# Tuning a minibinder against an aldehyde-activating protein

A tryptophan sits in a loop of the target, near a cluster of cysteines and tyrosines. It is the landmark of this site on the aldehyde-activating protein of Achromobacter aloeverae, shown here as a sequence that may be just one domain. Our binder is an 89-residue miniprotein. Every structure and every change in binding below is a computer prediction, not an experimental observation.

Target sequence: MKGTCLCGAVSVTAADSRSIGACHCGYCRRWGGGPLLAVHCGPDAVFVGQDQISVYRSSDWAERAFCAKCGAHLYYKLLADGHYFIPAGLLDTTDFQLDSQIYIDKKPPYYDFANQTPTMTEQQVIDAYAPKPSE

Starting binder: GKLTKEDKKALKELEPVFSPKDMKKIEKALKKGHKKAAKEMAKLGKKNGMSFMEILYTMMNIAQTPELYKLYAREARKEYPNQSIPIFQ

The binder's fourth and fifth helices lie against the target's helix from Glu122 to Ala128 and its flanking loops, while the binder's tail reaches the landmark, Trp61. Each variant is built on, and compared with, the working design: the best one so far. All mutations are in the binder.

## Variant 1: Y57M

Tyr57, in helix 4, rests against the target's Pro118. Can flexible methionine stand in for the ring?

Result: The variant ranks lower, so the starting binder remains the working design. The model cannot place the variant reliably, leaving no contacts to explain the drop.

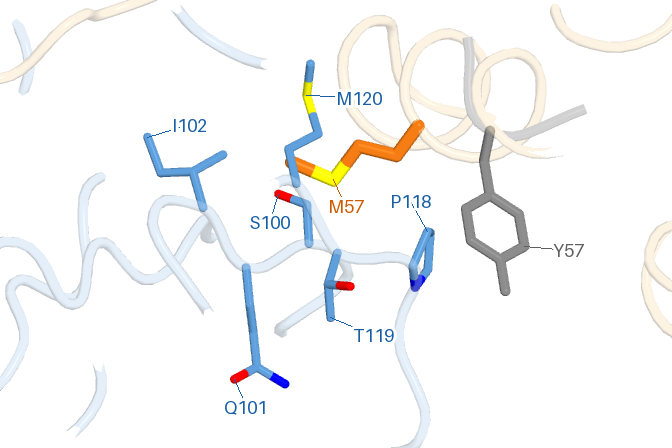
Y57M near the target's Ser100, Pro118 and Met120, with the old side chain gray, the new one orange and target residues blue. Throughout, dashed lines are the polar contacts of just the one model drawn; the text follows the consensus of the predictions, so the two can differ.

## Variant 2: Y69R

Tyr69, in helix 5, lies on the target's Gln124, Asp127 and Ala128. What does a positive charge do here?

Result: It is predicted to be advantageous, and Y69R enters the working design. Arg69 gives up the target's Ala128 but stays against Gln124 and Asp127, forming a salt bridge with the latter. That charge pairing, unavailable to tyrosine, probably accounts for the gain.

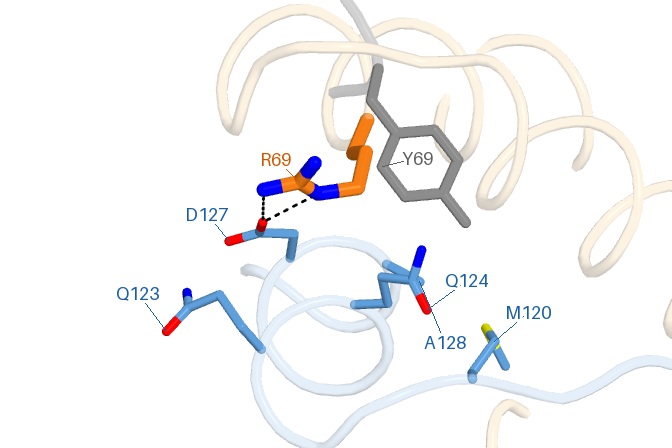
Y69R with the target's Gln124, Asp127 and Ala128.

## Variant 3: N82F

Asn82, in the tail, only grazes the target's His83. How does a large hydrophobic ring fare in its place?

Result: It comes out far behind in the prediction and is set aside. No dependable binding arrangement emerges, so the cause is unclear.

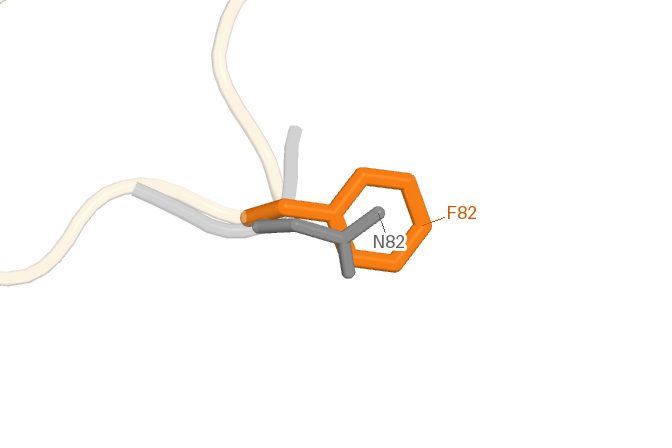
N82F, with no target residue near enough to be drawn.

## Variant 4: I85L

The tail's Ile85 touches the target's Ala128. Does moving the side chain's branch point matter?

Result: The swap is predicted to be tolerated, without gain, and Ile85 stays. Leucine touches the target's Tyr129 as well as Ala128, but either greasy side chain seems to serve.

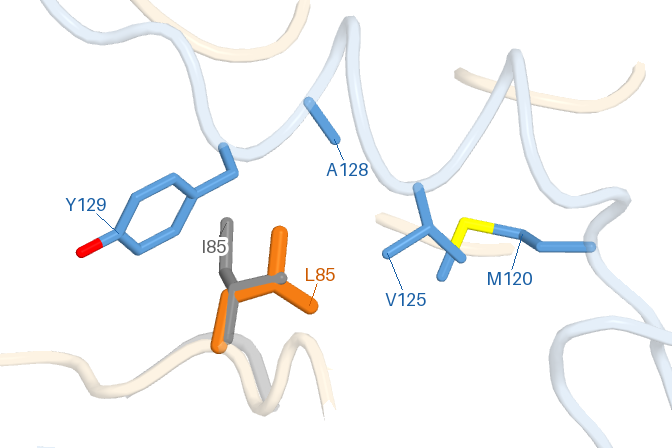
I85L beside the target's Ala128 and Tyr129.

## Variant 5: N61F + A73Y

The binder's Asn61, in helix 4, brushes the target's Thr119 and Gln124, while Ala73, in helix 5, sits against the target's Ala128. What happens when both become aromatic?

Result: The pair ranks far lower and is dropped. The model finds no convincing complex. Tyrosine may crowd a spot that fits alanine, but either mutation could be responsible.

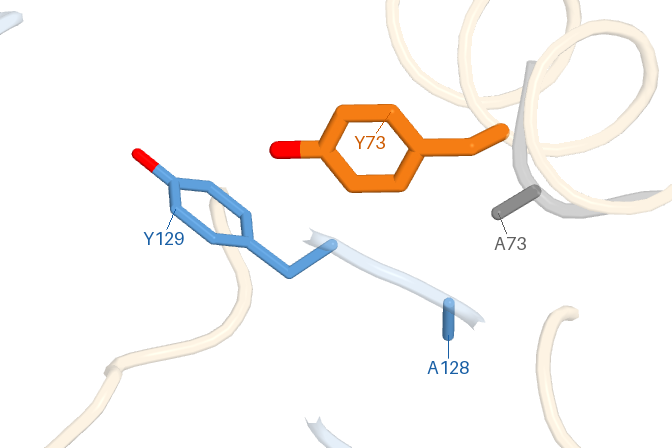
A73Y with the target's Ala128 and Tyr129.

## Variant 6: L56I + R69M + I87R + F88M

Leu56 touches the target's Ala128, and Arg69 pairs with its Asp127. In the tail, Ile87 contacts the target's Trp61 and Tyr129, while Phe88 nestles among target residues including Cys23, Cys28, Leu36, Tyr76, Phe85 and Ile102. What follows from changing all four?

Result: The ranking hardly moves, and the working design stands. Ile56 only skims the target's Met120, Met69 cannot form the salt bridge, and Met88 retains side-chain contact with just the target's Cys23 and Tyr76. Arg87 keeps isoleucine's partners, including a backbone hydrogen bond to the target's Tyr103. New hydrogen bonds from the binder's Tyr57, Gln83 and Ser84 may offset the losses.

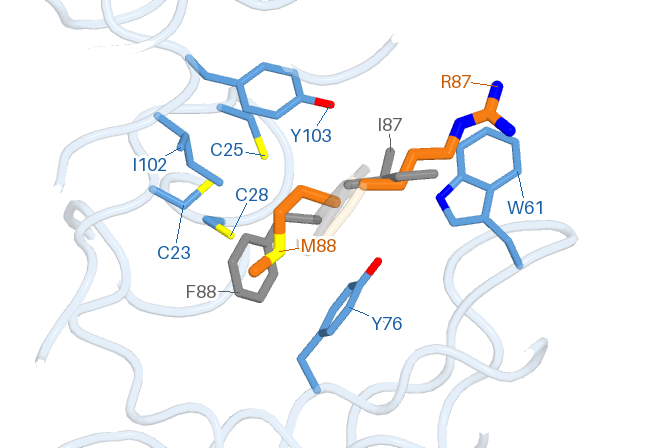
F88M and I87R among the target's Cys23, Trp61, Tyr76 and Tyr103.

## Variant 7: R69Q + K70R + I87V + F88Q

Arg69, Ile87 and Phe88 start with the contacts just described, and Lys70, in helix 5, lies on the target's Asp127 and Ala130. How does this set of replacements compare?

Result: It is predicted to be severely damaging and is discarded. Losing the salt bridge or putting a polar amide in a hydrophobic pocket could contribute, but with no trustworthy structure, no single mutation can be blamed.

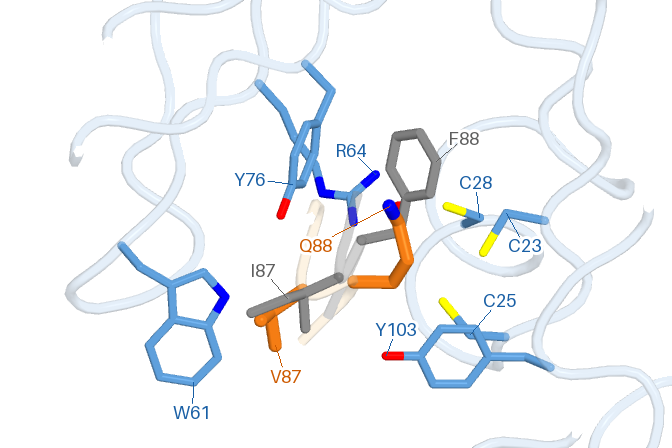
F88Q and I87V near the target's Cys23, Trp61, Tyr76 and Tyr103.

## Variant 8: Y57K + M60F

Tyr57 now covers the target's Ser100, Ile102 and Pro118 through Met120. Met60, one helical turn along, touches the target's Met120, Gln124 and Ala128. Do lysine and phenylalanine suit this surface?

Result: Together they are expected to hurt, and neither is kept. Lys57 reaches only the target's Pro118, while Phe60 loses Ala128 and a backbone hydrogen bond to Gln124. Poorer coverage of this largely nonpolar patch is a plausible cause.

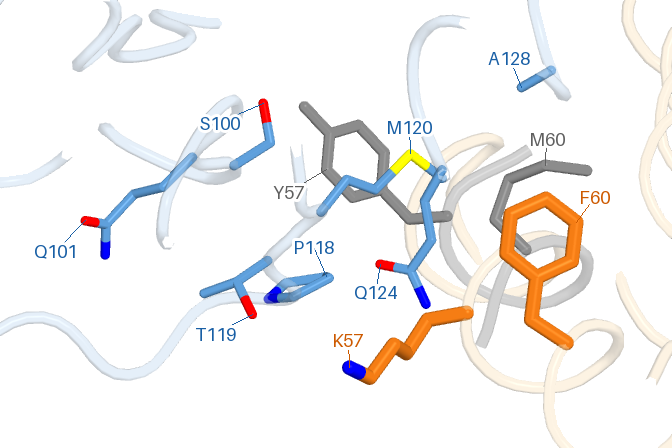
Y57K and M60F with the target's Pro118, Met120, Gln124 and Ala128.

## Variant 9: F88G

Phe88 fills the target's cysteine-lined pocket, and its backbone hydrogen-bonds to the target's Arg64 and Tyr76. What if the side chain goes altogether?

Result: The variant ranks about level, and Phe88 stays. Gly88 loses the ring's packing but makes backbone hydrogen bonds to the target's Trp61 and Tyr76. The backbone may therefore do much of the anchoring: a well-surrounded side chain is not necessarily essential.

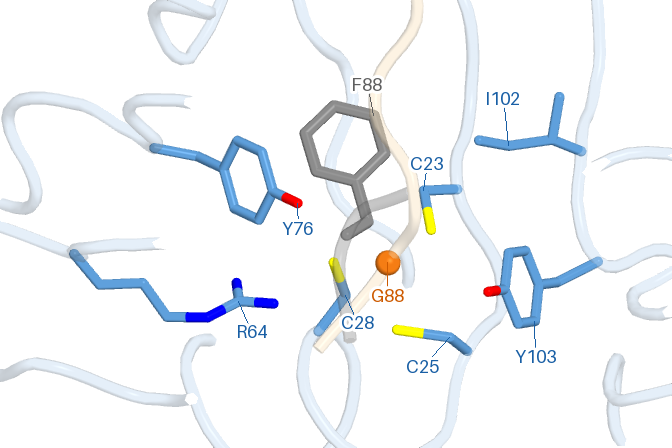
F88G with the target's Cys23, Cys28, Arg64 and Tyr76.

## Variant 10: S84T

The tail's Ser84 hydrogen-bonds to the target's Asp81 and touches its His83 and Phe85. Does an extra methyl group make a difference?

Result: The prediction is essentially unchanged, so serine remains. Thr84 keeps those partners and adds a hydrogen bond to the target's His83. Either small hydroxyl-bearing residue appears adequate.

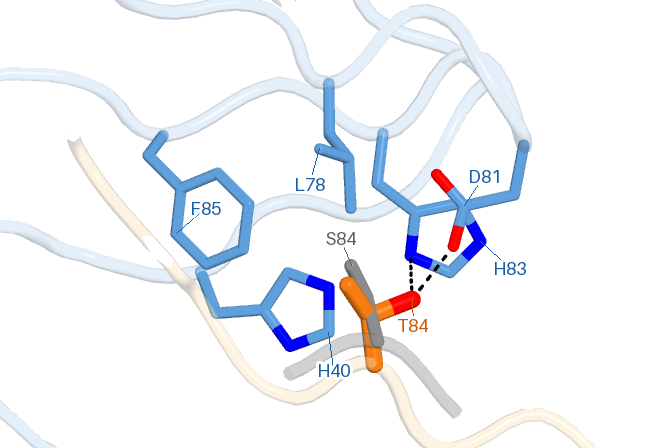
S84T beside the target's Asp81, His83 and Phe85.

## Variant 11: K70W

Lys70 lies against the target's Asp127 and Ala130. What does tryptophan's broad ring make of this position?

Result: The variant comes out behind in the prediction, and lysine is retained. Trp70 turns to the target's Pro131, Lys132 and Pro133, while the binder's Leu56 and Arg74 lose contacts. The ring probably fails to repay those losses and the removal of a positive charge near an aspartate.

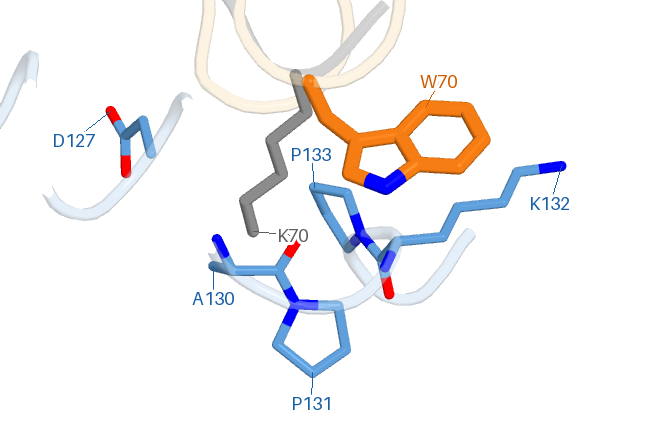
K70W with the target's Asp127 and its loop from Ala130 to Pro133.

## Variant 12: N61T + P86Y

The binder's Asn61 lightly touches the target's Thr119 and Gln124, and Pro86 leans on the target's Phe85. How do threonine and tyrosine perform there?

Result: They rank much lower and are rejected, with no reliable placement to inspect. Proline's rigidity may help shape the tail, but the threonine could also be at fault.

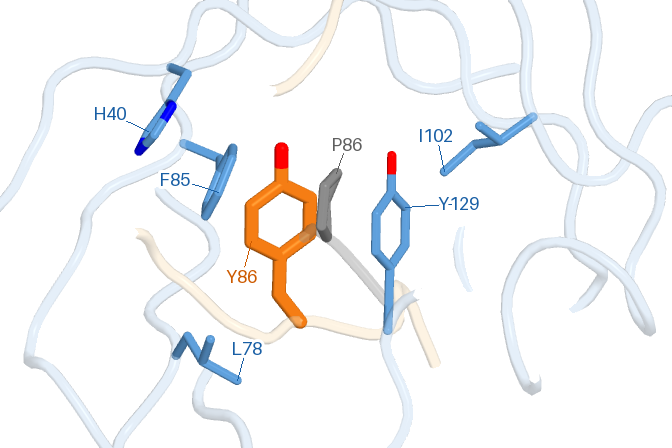
P86Y near the target's Phe85, Ile102 and Tyr129.

## Variant 13: M53I

Met53, in helix 4, now makes only glancing contact with the target's Met120. Is one hydrophobic residue as good as another?

Result: Isoleucine is expected to hurt badly, so methionine stays. The model cannot settle on a complex. Branching close to the backbone may disturb the helix, but the original light contact does not explain so large a fall.

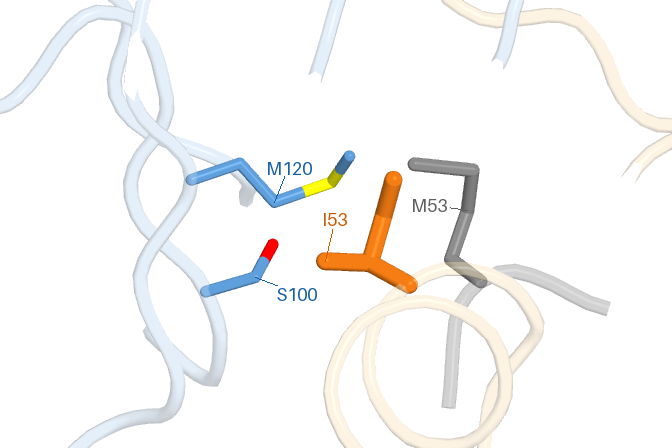
M53I with the target's Ser100 and Met120.

## Variant 14: R74Q

Arg74, in helix 5, reaches the target's Pro133. Will a shorter, neutral side chain do?

Result: The variant ranks lower and is not kept. Gln74 has no lasting contact with the target, and the binder's Lys70 slips off the target's Ala130. Arginine's reach may help steady this edge of the interface.

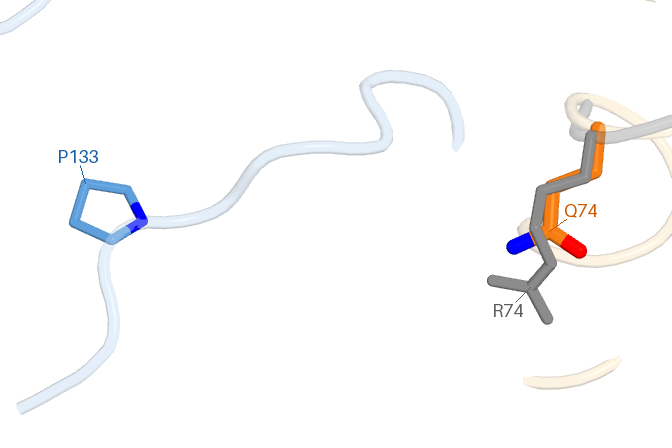
R74Q and the target's Pro133.

## Variant 15: I87L

Ile87 touches the target's Trp61 and Tyr129, with a backbone hydrogen bond to its Tyr103. What does the isomer leucine change?

Result: It comes out ahead in the prediction and joins the working design. Leu87 keeps the same partners. The binder's Gln89 gains a hydrogen bond to the target's Tyr103, though Phe88 loses one to the target's Arg64. Leucine may fit the aromatic surroundings better, but the contacts alone do not settle it.

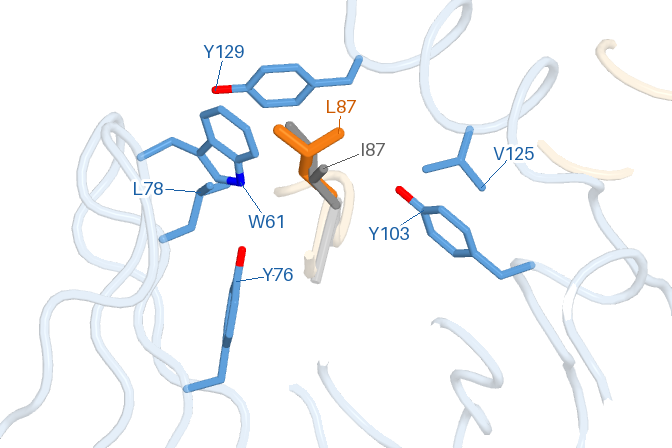
I87L among the target's Trp61, Tyr103 and Tyr129.

## Variant 16: Y57M

Tyr57 now hydrogen-bonds to the target's Ser100 and covers its Ile102 and Pro118 through Met120. How does methionine fare with Arg69 and Leu87 in place?

Result: It is predicted to be tolerated, with no gain, and is not adopted. Met57 loses the hydrogen bond but touches the target's Ser100, Pro118 and Met120, while the binder's Asn61 gains a bond to the target's Gln124. The contrast with variant 1 suggests that the rest of the binder determines this mutation's cost.

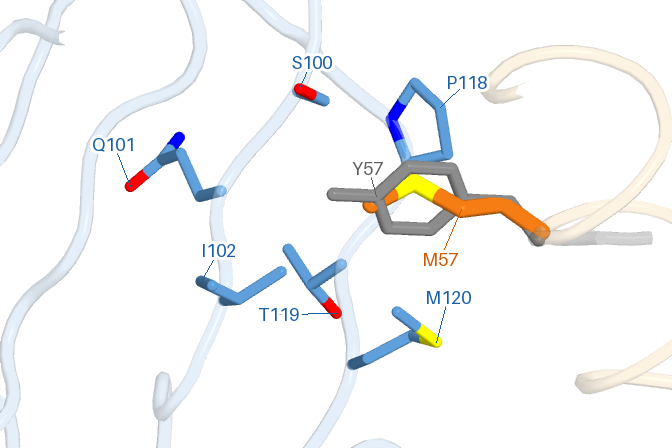
Y57M with the target's Ser100, Pro118 and Met120.

## Variant 17: Y57M + N82F

Tyr57 covers that same patch, and Asn82 grazes the target's His83. What happens when both are replaced?

Result: The ranking holds steady, and the working design is unchanged. Met57 spans the target's Ser100 and Pro118 through Met120, while Phe82 merely brushes the target's His40 and His83. The heavy penalty of variant 3 does not recur, again pointing to context.

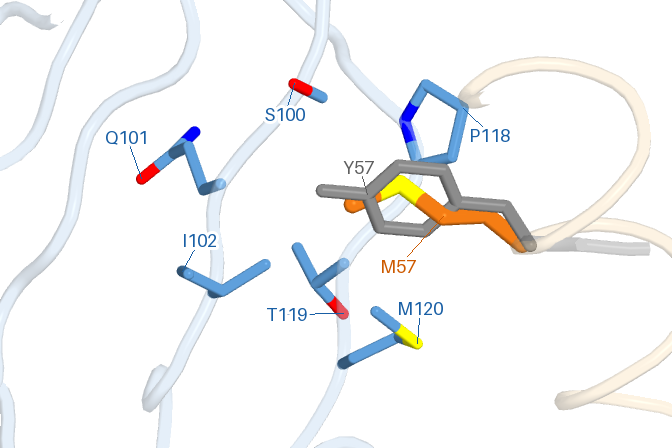
Y57M facing the target's Ser100, Pro118, Thr119 and Met120.

## Variant 18: S51K + Y57M

Ser51, in the loop before helix 4, has no consistent target contact, and Tyr57 sits as before. What does a lysine do alongside the methionine?

Result: The pair ranks higher, and both mutations are carried forward. Met57 covers the same residues as in variant 17, and Lys51 comes just within reach of the target's Ser19 and Asp99. Since Y57M alone was neutral on this background, the lysine or the combination likely matters, perhaps through attraction to the aspartate.

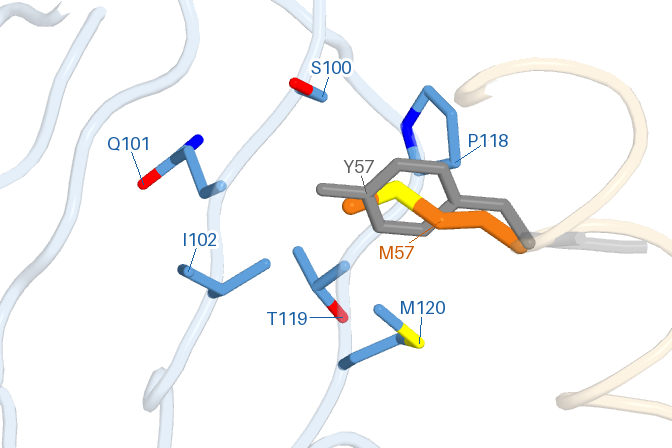
Y57M against the target's Ser100 and Pro118 through Met120.

## Variant 19: P16K + M41I + P81G + N82F

The binder's Pro16 (helix 1), Met41 (helix 3) and Pro81 (tail) make no lasting target contact, while Asn82 skims the target's His40 and His83. How does this combination fare?

Result: It is predicted to be advantageous and becomes the working design. Lys16, Ile41 and Gly81 still have no steady partners, but Phe82 now rests against the target's Asp81, Pro131, Lys132 and Pro133. Glycine may free the tail to seat the ring there, although none of the four can be credited individually.

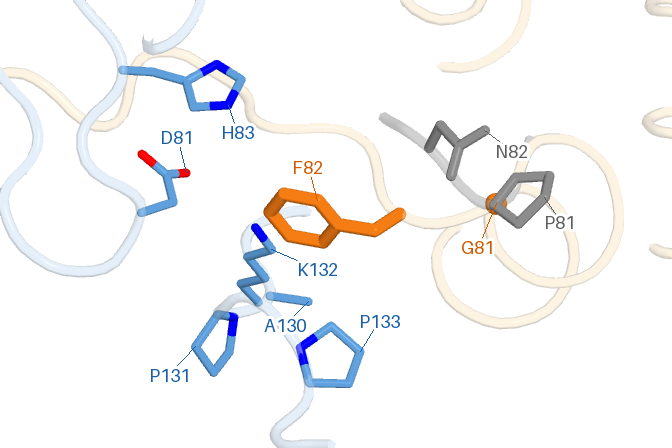
N82F and P81G near the target's Asp81 and Pro131 through Pro133, with the old binder overlaid on the new pose.

## The resulting design

Variant 19 is the best overall. It ranks far above the start, with a confidently modelled interface, and carries P16K + M41I + S51K + Y57M + Y69R + P81G + N82F + I87L.

Final binder: GKLTKEDKKALKELEKVFSPKDMKKIEKALKKGHKKAAKEIAKLGKKNGMKFMEILMTMMNIAQTPELRKLYAREARKEYGFQSIPLFQ

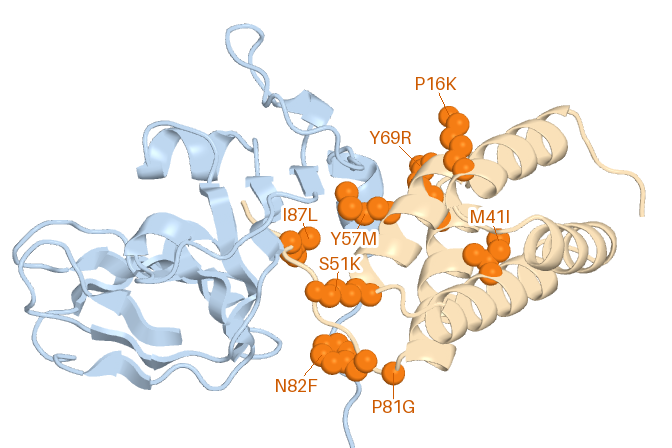
The whole final complex, with the target pale blue, the binder pale orange and side chains that differ from the start as orange spheres.

## What this target wants

Along the target's helix, the predictions favor a positive charge at binder position 69 to pair with Asp127, with Lys70 and Arg74 retained nearby. The binder's Ala73 and Arg77 meet the target's Ala128, and its methionines 57 and 60 cover the surface around the target's Met120. Tyrosine also serves at 57.

In the tail, they favor leucine at 87 against the target's Trp61 and Tyr129, and a backbone able to hydrogen-bond to its Tyr76 and Tyr103. Phenylalanine fills the pocket at 88, though glycine ranks similarly. Position 84 accepts serine or threonine, and 85 isoleucine or leucine. Lys51 and Phe82 were favored only alongside other mutations.

The predictions argue against isoleucine at 53, tryptophan at 70 and glutamine at 74. They also disfavor Y57K + M60F, N61F + A73Y, N61T + P86Y and R69Q + K70R + I87V + F88Q, though only as sets. Extra contacts alone need not improve the ranking, and a mutation that is costly in one background can be tolerated in another.